# Replacements in a minibinder against AcpT

The target is the 4'-phosphopantetheinyl transferase AcpT from Enterobacteriaceae.

Target sequence: MYRLLRGKVSDYIDAQAAGRALLERAIFPAVLPEITRNPNGKPGFARGYPLWFNISHSGDDIVLLLSDEGEVGCDIEVIRPRKNSQRIVESVFSPGEQAQIAAAEDKLVAFWQIWTRKEAMLKQAGSQIWRIADFDSCLPTPLFLAQLRWSENRIVTLCTPTPFSAQENDFIVK

Starting binder sequence: QKIPIYSLMEILDKMIDILKGAPPKYVMDILRASAKVDDVGDIDYSKYKLTPEQEEKAKELFEKIKRSGGRYKRYD

Structure prediction before any mutation:
Amino acid sequence: MYRLLRGKVSDYIDAQAAGRALLERAIFPAVLPEITRNPNGKPGFARGYPLWFNISHSGDDIVLLLSDEGEVGCDIEVIRPRKNSQRIVESVFSPGEQAQIAAAEDKLVAFWQIWTRKEAMLKQAGSQIWRIADFDSCLPTPLFLAQLRWSENRIVTLCTPTPFSAQENDFIVK
Amino acid sequence: QKIPIYSLMEILDKMIDILKGAPPKYVMDILRASAKVDDVGDIDYSKYKLTPEQEEKAKELFEKIKRSGGRYKRYD
Repeated sequence: MYRLLRGKVSDYIDAQAAGRALLERAIFPAVLPEITRNPNGKPGFARGYPLWFNISHSGDDIVLLLSDEGEVGCDIEVIRPRKNSQRIVESVFSPGEQAQIAAAEDKLVAFWQIWTRKEAMLKQAGSQIWRIADFDSCLPTPLFLAQLRWSENRIVTLCTPTPFSAQENDFIVK
Repeated sequence: QKIPIYSLMEILDKMIDILKGAPPKYVMDILRASAKVDDVGDIDYSKYKLTPEQEEKAKELFEKIKRSGGRYKRYD
């Protein structure tokens, strides 16, 4: 089972409050258990609790992915130019990922597609953030990646342990 | 009260700005080195051939990250 929720950070005191509200809604009517963190800082429930989640926010948008099937990762980003995007590609992206950008019709979109895939895989693994270069989106994986666009200028990428696909309307608004 | 942690993209932006003119590989090499030490003052910059200004700014960045709870990325 997978659940998707979305909200606006501006409807809450901050992004942490927004994330908590989405999580409370996702597990309703269950009471929200204590939130723990893995050694790398990924929030989760205590060992043995049968639910896994991941939260991401960018701009005013916040998303939550929840599952009973194992660890999950998600990433949302605004599609916009960044001053350092080329340097990030040179420093962080694999040769295969760099070739994908070089071949792409829309290199800005390709940048964010690759970035959000790497982030979603890293977050699914609960990894240290300095390992982002080790998550090569061109390599085979037993995990499942789903990617969608909404509002023309957002990318959402989901990384799941079992097959899952999503459309914008699958997100419960909170 | 917690200080907000930086996102990975924000950390990369800051490192790239600090390391302007240095080889691209230094960005990830220094971030990896920072993760291998318990105290950010123990990061070994000697093999990166940084200017004194670049080294000082990198130290300031890692001290700021440490003050925000020692996390480099918001998972929430």

All structures and effects on binding described here are computed, and none has been tested by experiment.

## Candidate 1: L12→Y/Y75→F

The binder is changed by L12→Y/Y75→F, and the predicted result is a large impairment of binding. In helix 1, L12 lies against target V92 and W115, whereas the bulkier tyrosine meets I88 instead. In the C-terminal loop, Y75 rests on target G41, K42, P43 and K123 and hydrogen-bonds to the S127 backbone. Phenylalanine, lacking the hydroxyl, loses that bond and moves toward target I35 and I55 as the binder shifts. The starting design remains the running best.

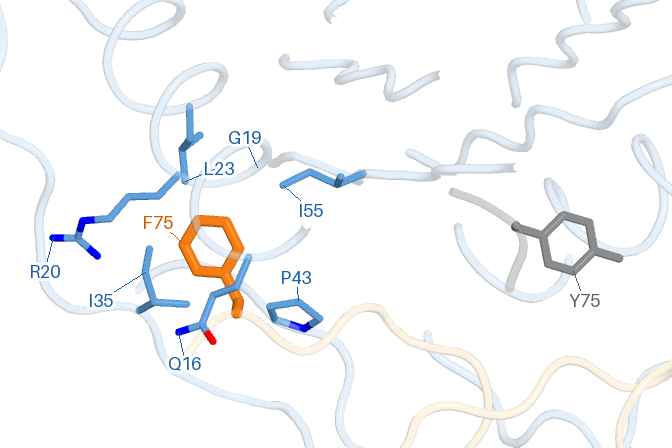
Y75→F near target R20, I35, P43 and I55, with the old binder laid onto the new pose, the old side chain gray, the new one orange and target residues blue. The close-ups each come from a single predicted structure, whose polar contacts are dashed; only those that persist from model to model count as bonds in the text.

## Candidate 2: L8→R/I16→V

When L8→R/I16→V is modeled, the complex is stabilized. In helix 1, L8 makes nonpolar contacts with target W115, I129 and I132. Arginine keeps W115 and I129, reaches L122, and adds a salt bridge to E119 and a hydrogen bond to Q128, though it approaches the like-charged K123. V16 retains isoleucine's neighbors and gains a backbone hydrogen bond to target R87. Either replacement could supply the benefit, and both enter the running best.

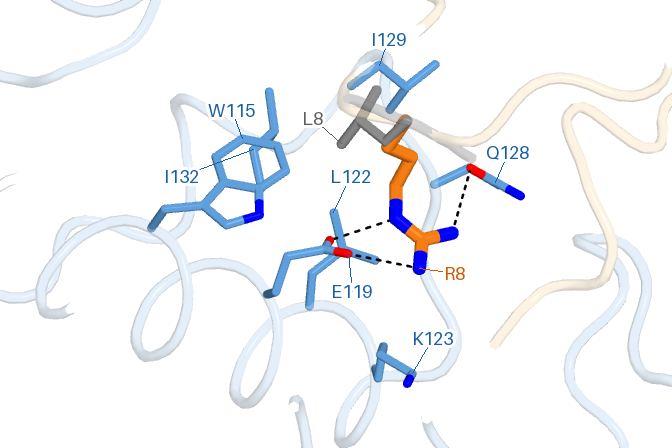
L8→R among target W115, E119, K123, Q128 and I129.

## Candidate 3: R8→L/V16→S/D76→E

Should R8→L/V16→S/D76→E be adopted, the target is expected to be held far more weakly. Leucine gives up the salt bridge to target E119, and the small, polar serine no longer reaches target I88. At the binder's C terminus, glutamate loses aspartate's salt bridge to target K123 and hydrogen bond to N54. These losses may add up, and the candidate is dropped.

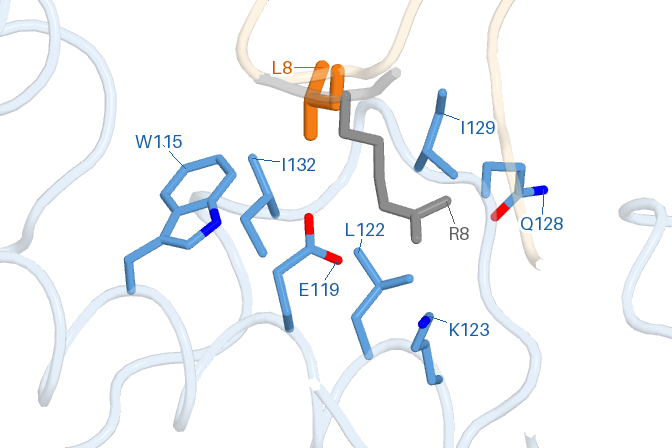
R8→L beside target W115, E119, I129 and I132.

## Candidate 4: R8→M/D17→L/V27→L

When introduced into this binder, R8→M/D17→L/V27→L greatly impairs predicted binding. Methionine fits against target W115, I129 and I132 but cannot pair with the charge of E119. L17 forfeits aspartate's hydrogen bond to target N84, while L27 in helix 2 touches target S91 as valine does. The binder also shifts, drawing V16 away from target I88. The running best is unchanged.

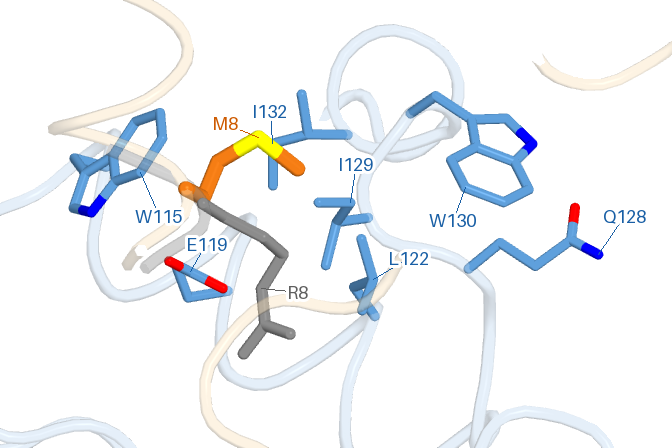
R8→M with target W115, E119, I129 and I132.

## Candidate 5: M9→V/V16→S/Y72→M

If M9→V/V16→S/Y72→M is applied, binding is predicted to go down. The long M9 in helix 1 spans target R82, F111, W112 and W115, but valine reaches only the tryptophans. Serine again loses target I88. In the loop, M72 grazes target I129 and W130, where tyrosine has no steady partner. Thinner packing along helix 1 is a plausible cause, and nothing is carried forward.

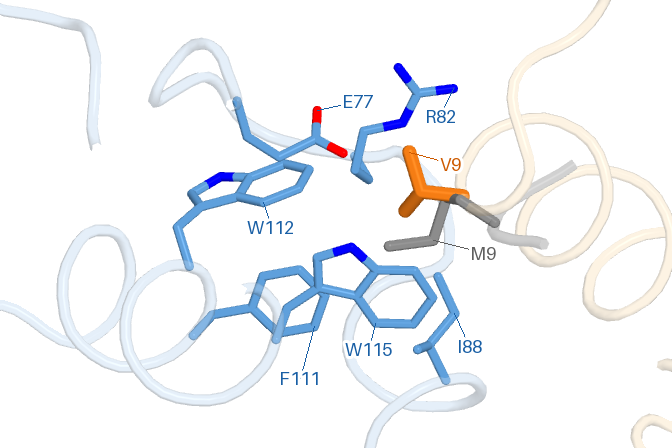
M9→V facing target R82, F111, W112 and W115.

## Candidate 6: L12→R/K20→L/Y75→D

The binder is changed by L12→R/K20→L/Y75→D, and a severe impairment of predicted binding follows. The candidate cannot be placed reliably on the target, so its contacts are unknown. In the running best, L12 sits among target I88, V92, W115 and I129, a nonpolar patch likely to resist a charge. Aspartate removes the extensively contacting ring of Y75, while K20 has only a glancing contact with target R87 to lose. The running best stands.

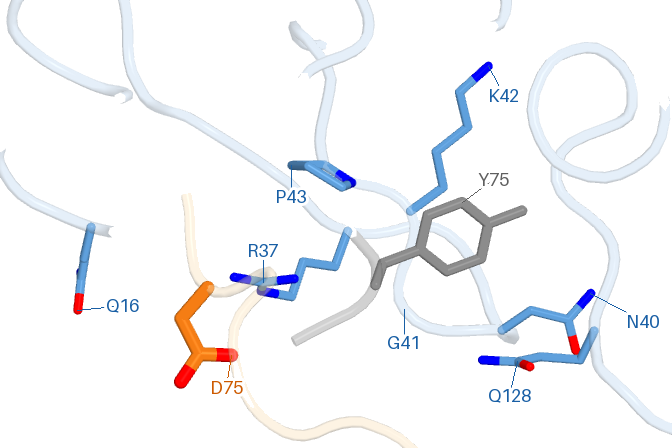
Y75→D, with the variant laid onto the earlier design's pose, near target N40, G41, K42 and P43.

## Candidate 7: R8→Q/V16→I

When R8→Q/V16→I is modeled, the complex is destabilized. Glutamine hydrogen-bonds to target E119 and the I129 backbone, but loses the salt bridge and the contact with L122. Isoleucine keeps valine's neighbors without its backbone hydrogen bond to target R87. Either loss could matter, and neither replacement is kept.

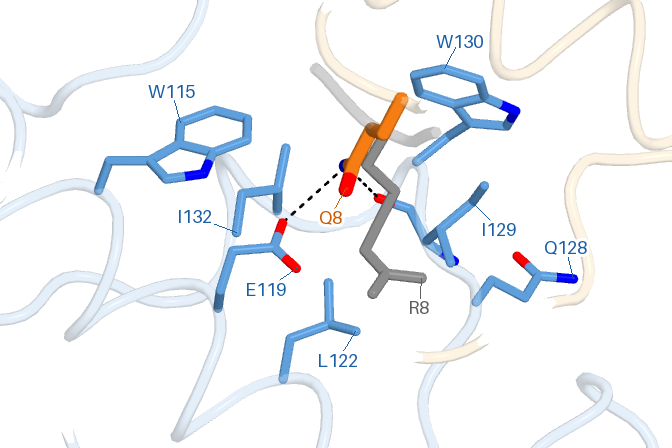
R8→Q next to target W115, E119, L122 and I129.

## Candidate 8: R8→L/D17→N/G41→T

Should R8→L/D17→N/G41→T be adopted, the modeled hold on the target will be weaker. Leucine again trades arginine's polar bonds for contact with target I132. Asparagine only brushes target N84 and R87, losing aspartate's hydrogen bond to N84. Binder loop position 41 makes no lasting contact as either residue. Candidate 2 remains the running best.

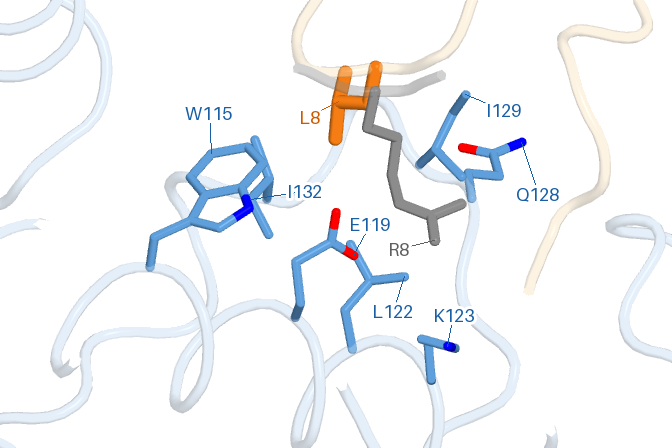
R8→L amid target W115, E119, Q128 and I132.

## Candidate 9: R8→L/A35→M/R74→D

When introduced into this binder, R8→L/A35→M/R74→D improves predicted binding. L8 returns to target W115, I129 and I132. In helix 2, M35 offers target W130 a larger nonpolar side chain than alanine does. R74 has no steady partner, but D74 touches target I129 and makes a backbone hydrogen bond to K123, despite lying near the like-charged E119. Neighboring Y75 gains a backbone hydrogen bond to target R37.

Because R8→L also appears in losing candidates, the gain probably comes from M35, D74 or both, and the salt bridge to target E119 appears dispensable. This candidate becomes the running best.

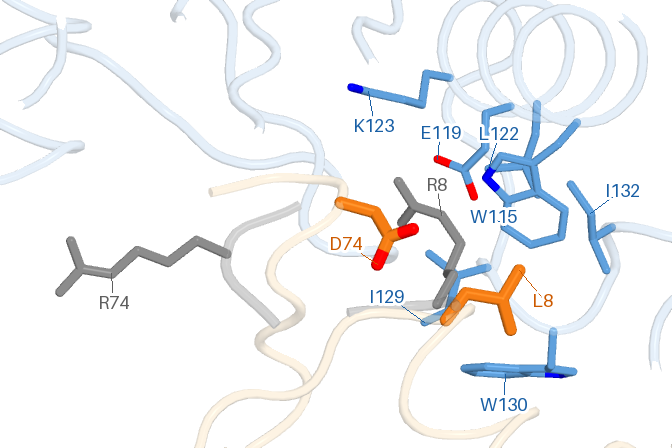
R8→L and R74→D with target W115, E119, K123 and I129.

## Candidate 10: Y6→L/K25→S/D76→E

If Y6→L/K25→S/D76→E is applied, computed binding stays about flat. Binder positions 6 and 25 have no stable target contact before or after. D76 now forms a salt bridge with target R37, which glutamate preserves. The bridge from binder R32 to target D134 disappears without evident cost. The running best is retained.

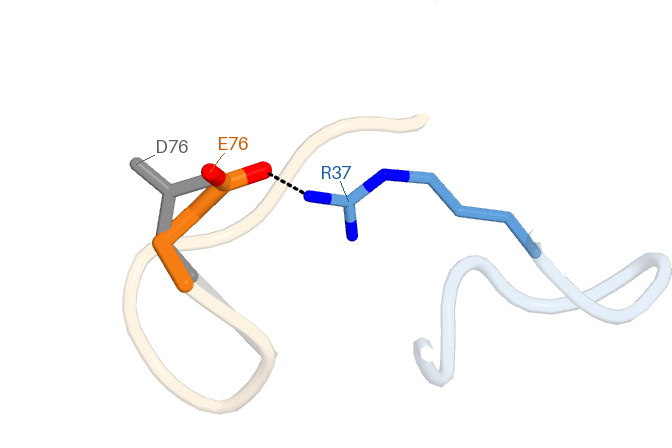
D76→E beside target R37.

## Candidate 11: K36→L/Y72→F/K73→R

The binder is changed by K36→L/Y72→F/K73→R, with essentially no net effect on predicted binding. F72 lies against target I129 and W130 just as Y72 now does, suggesting that this hydroxyl matters little. Binder position 73 remains unengaged. L36 in helix 2 gains contact with target W130, perhaps offset by the loss of the bond between Y75 and target R37. None is adopted.

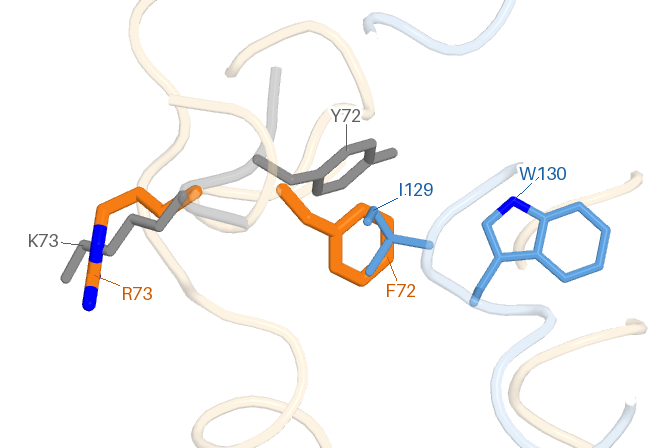
Y72→F and K73→R with target I129 and W130.

## Candidate 12: K2→P/K73→R/D76→E

When K2→P/K73→R/D76→E is modeled, the stability of the complex is largely unaffected. Binder position 2 has no steady partner either way, R73 merely skims target H57, and E76 keeps the salt bridge to target R37. Such peripheral or conservative changes fit the neutral result. Candidate 9 remains the running best.

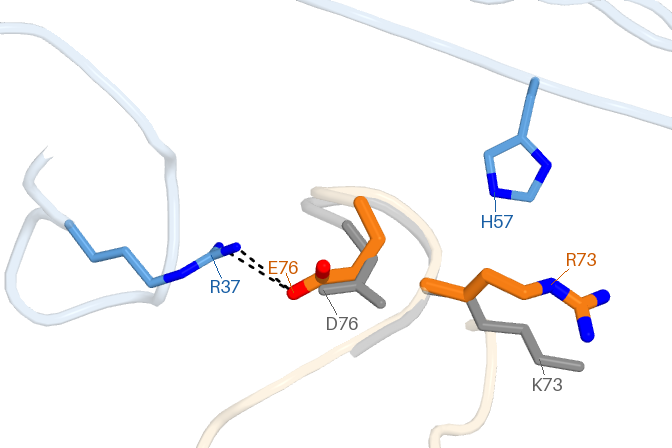
D76→E and K73→R with target R37 and H57.

## Candidate 13: L8→F/D74→E/Y75→F

Should L8→F/D74→E/Y75→F be adopted, the target is predicted to be held much more weakly. F8 keeps leucine's partners and adds target W130, but E74 loses aspartate's contacts with target K123 and I129. F75 abandons the hydrogen bonds to target R37 and S127 and settles by I35 and I55. The similar move in candidate 1 suggests that the tyrosine hydroxyl helps position the loop. The candidate is set aside.

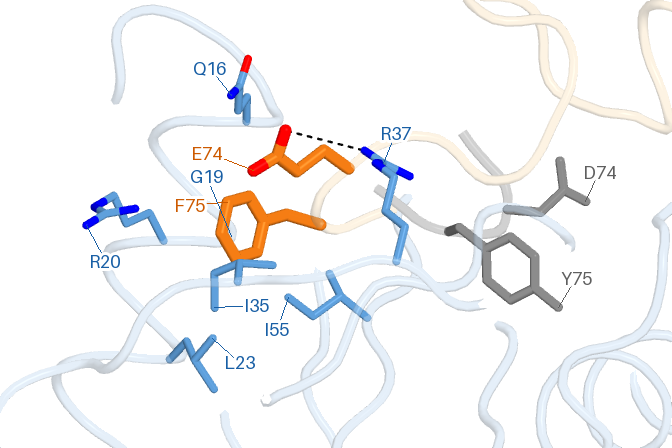
Y75→F and D74→E, with the old binder laid onto the new pose, near target Q16, R20, I35, R37 and I55.

## Candidate 14: L8→A/V16→Y/Y75→A

When introduced into this binder, L8→A/V16→Y/Y75→A sharply impairs modeled binding. Of their predecessors' partners, A8 keeps only target W115 and A75 only target P43. Y16 hydrogen-bonds to target S91 and the backbone of R87 and I88, but the binder shifts, and these bonds apparently cannot repay the lost packing. The running best stays.

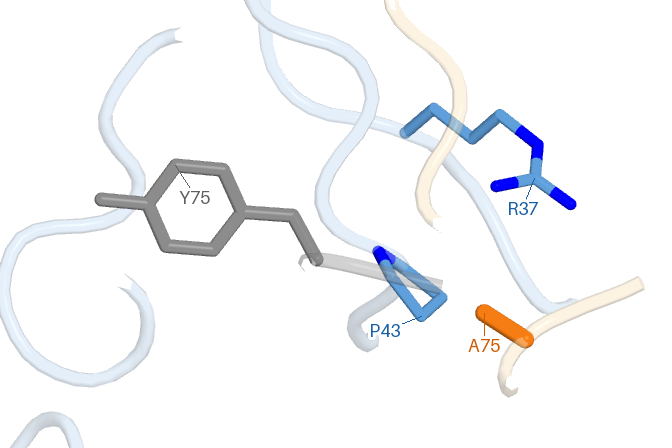
Y75→A, with the old binder laid onto the new pose, beside target R37 and P43.

## Candidate 15: G21→W/R71→W/Y75→W

If G21→W/R71→W/Y75→W is applied, binding is expected to fall steeply. Loop residue W21, like glycine, finds no steady partner. W71 leaves target R37 for a patch including K123, S127 and I129, which Y75 contacts in the running best. W75 retains target P43 but turns toward I35 and I55, losing tyrosine's hydrogen bonds as the binder moves. Larger rings seem to rearrange this loop, and the replacements are discarded.

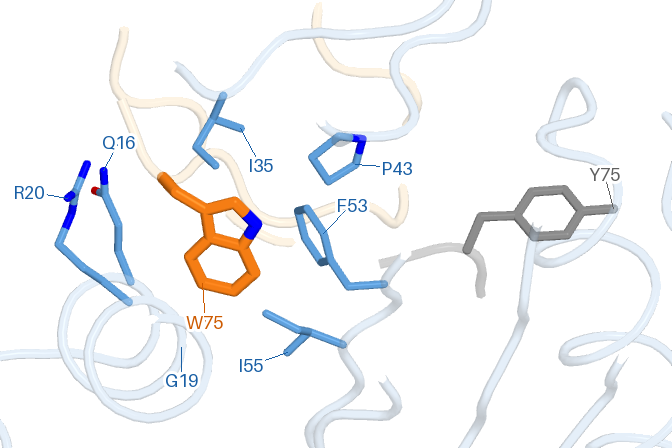
Y75→W, with the old binder laid onto the new pose, near target I35, P43 and I55.

## The final design

Candidate 9 is the best design overall: QKIPIYSLMEILDKMVDILKGAPPKYVMDILRASMKVDDVGDIDYSKYKLTPEQEEKAKELFEKIKRSGGRYKDYD

It differs from the start by I16→V/A35→M/R74→D. Its predicted binding is far better, and its interface is modeled with confidence.

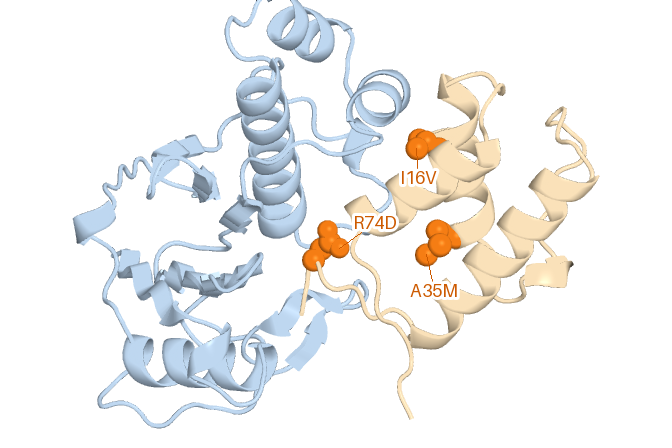
The whole final complex, with the target pale blue, the binder pale orange and side chains that differ from the start as orange spheres.

## What AcpT wants from a binder

The predictions favor a nonpolar face on helix 1, with L8, M9 and L12 around target W115 and V16 against target N84 and R87. Arginine can also serve at position 8, where it reaches target E119. Beside this face, acidic D13 and D17 pair with target R82 and K83. Helix 2 adds nonpolar contacts, with M28 on target V92 and I132, and L31 and M35 on target W130.

In the C-terminal loop, the models favor an aromatic ring at 72, aspartate at 74, an acid at 76 and especially tyrosine at 75, which combines ring packing with a hydrogen bond to the target S127 backbone. Every candidate replacing Y75 fares far worse, although each carries other replacements too. With the same caution, the predictions argue against small side chains at 8 and 9, serine at 16, charge or bulk at 12, and loss of the aspartate at 17.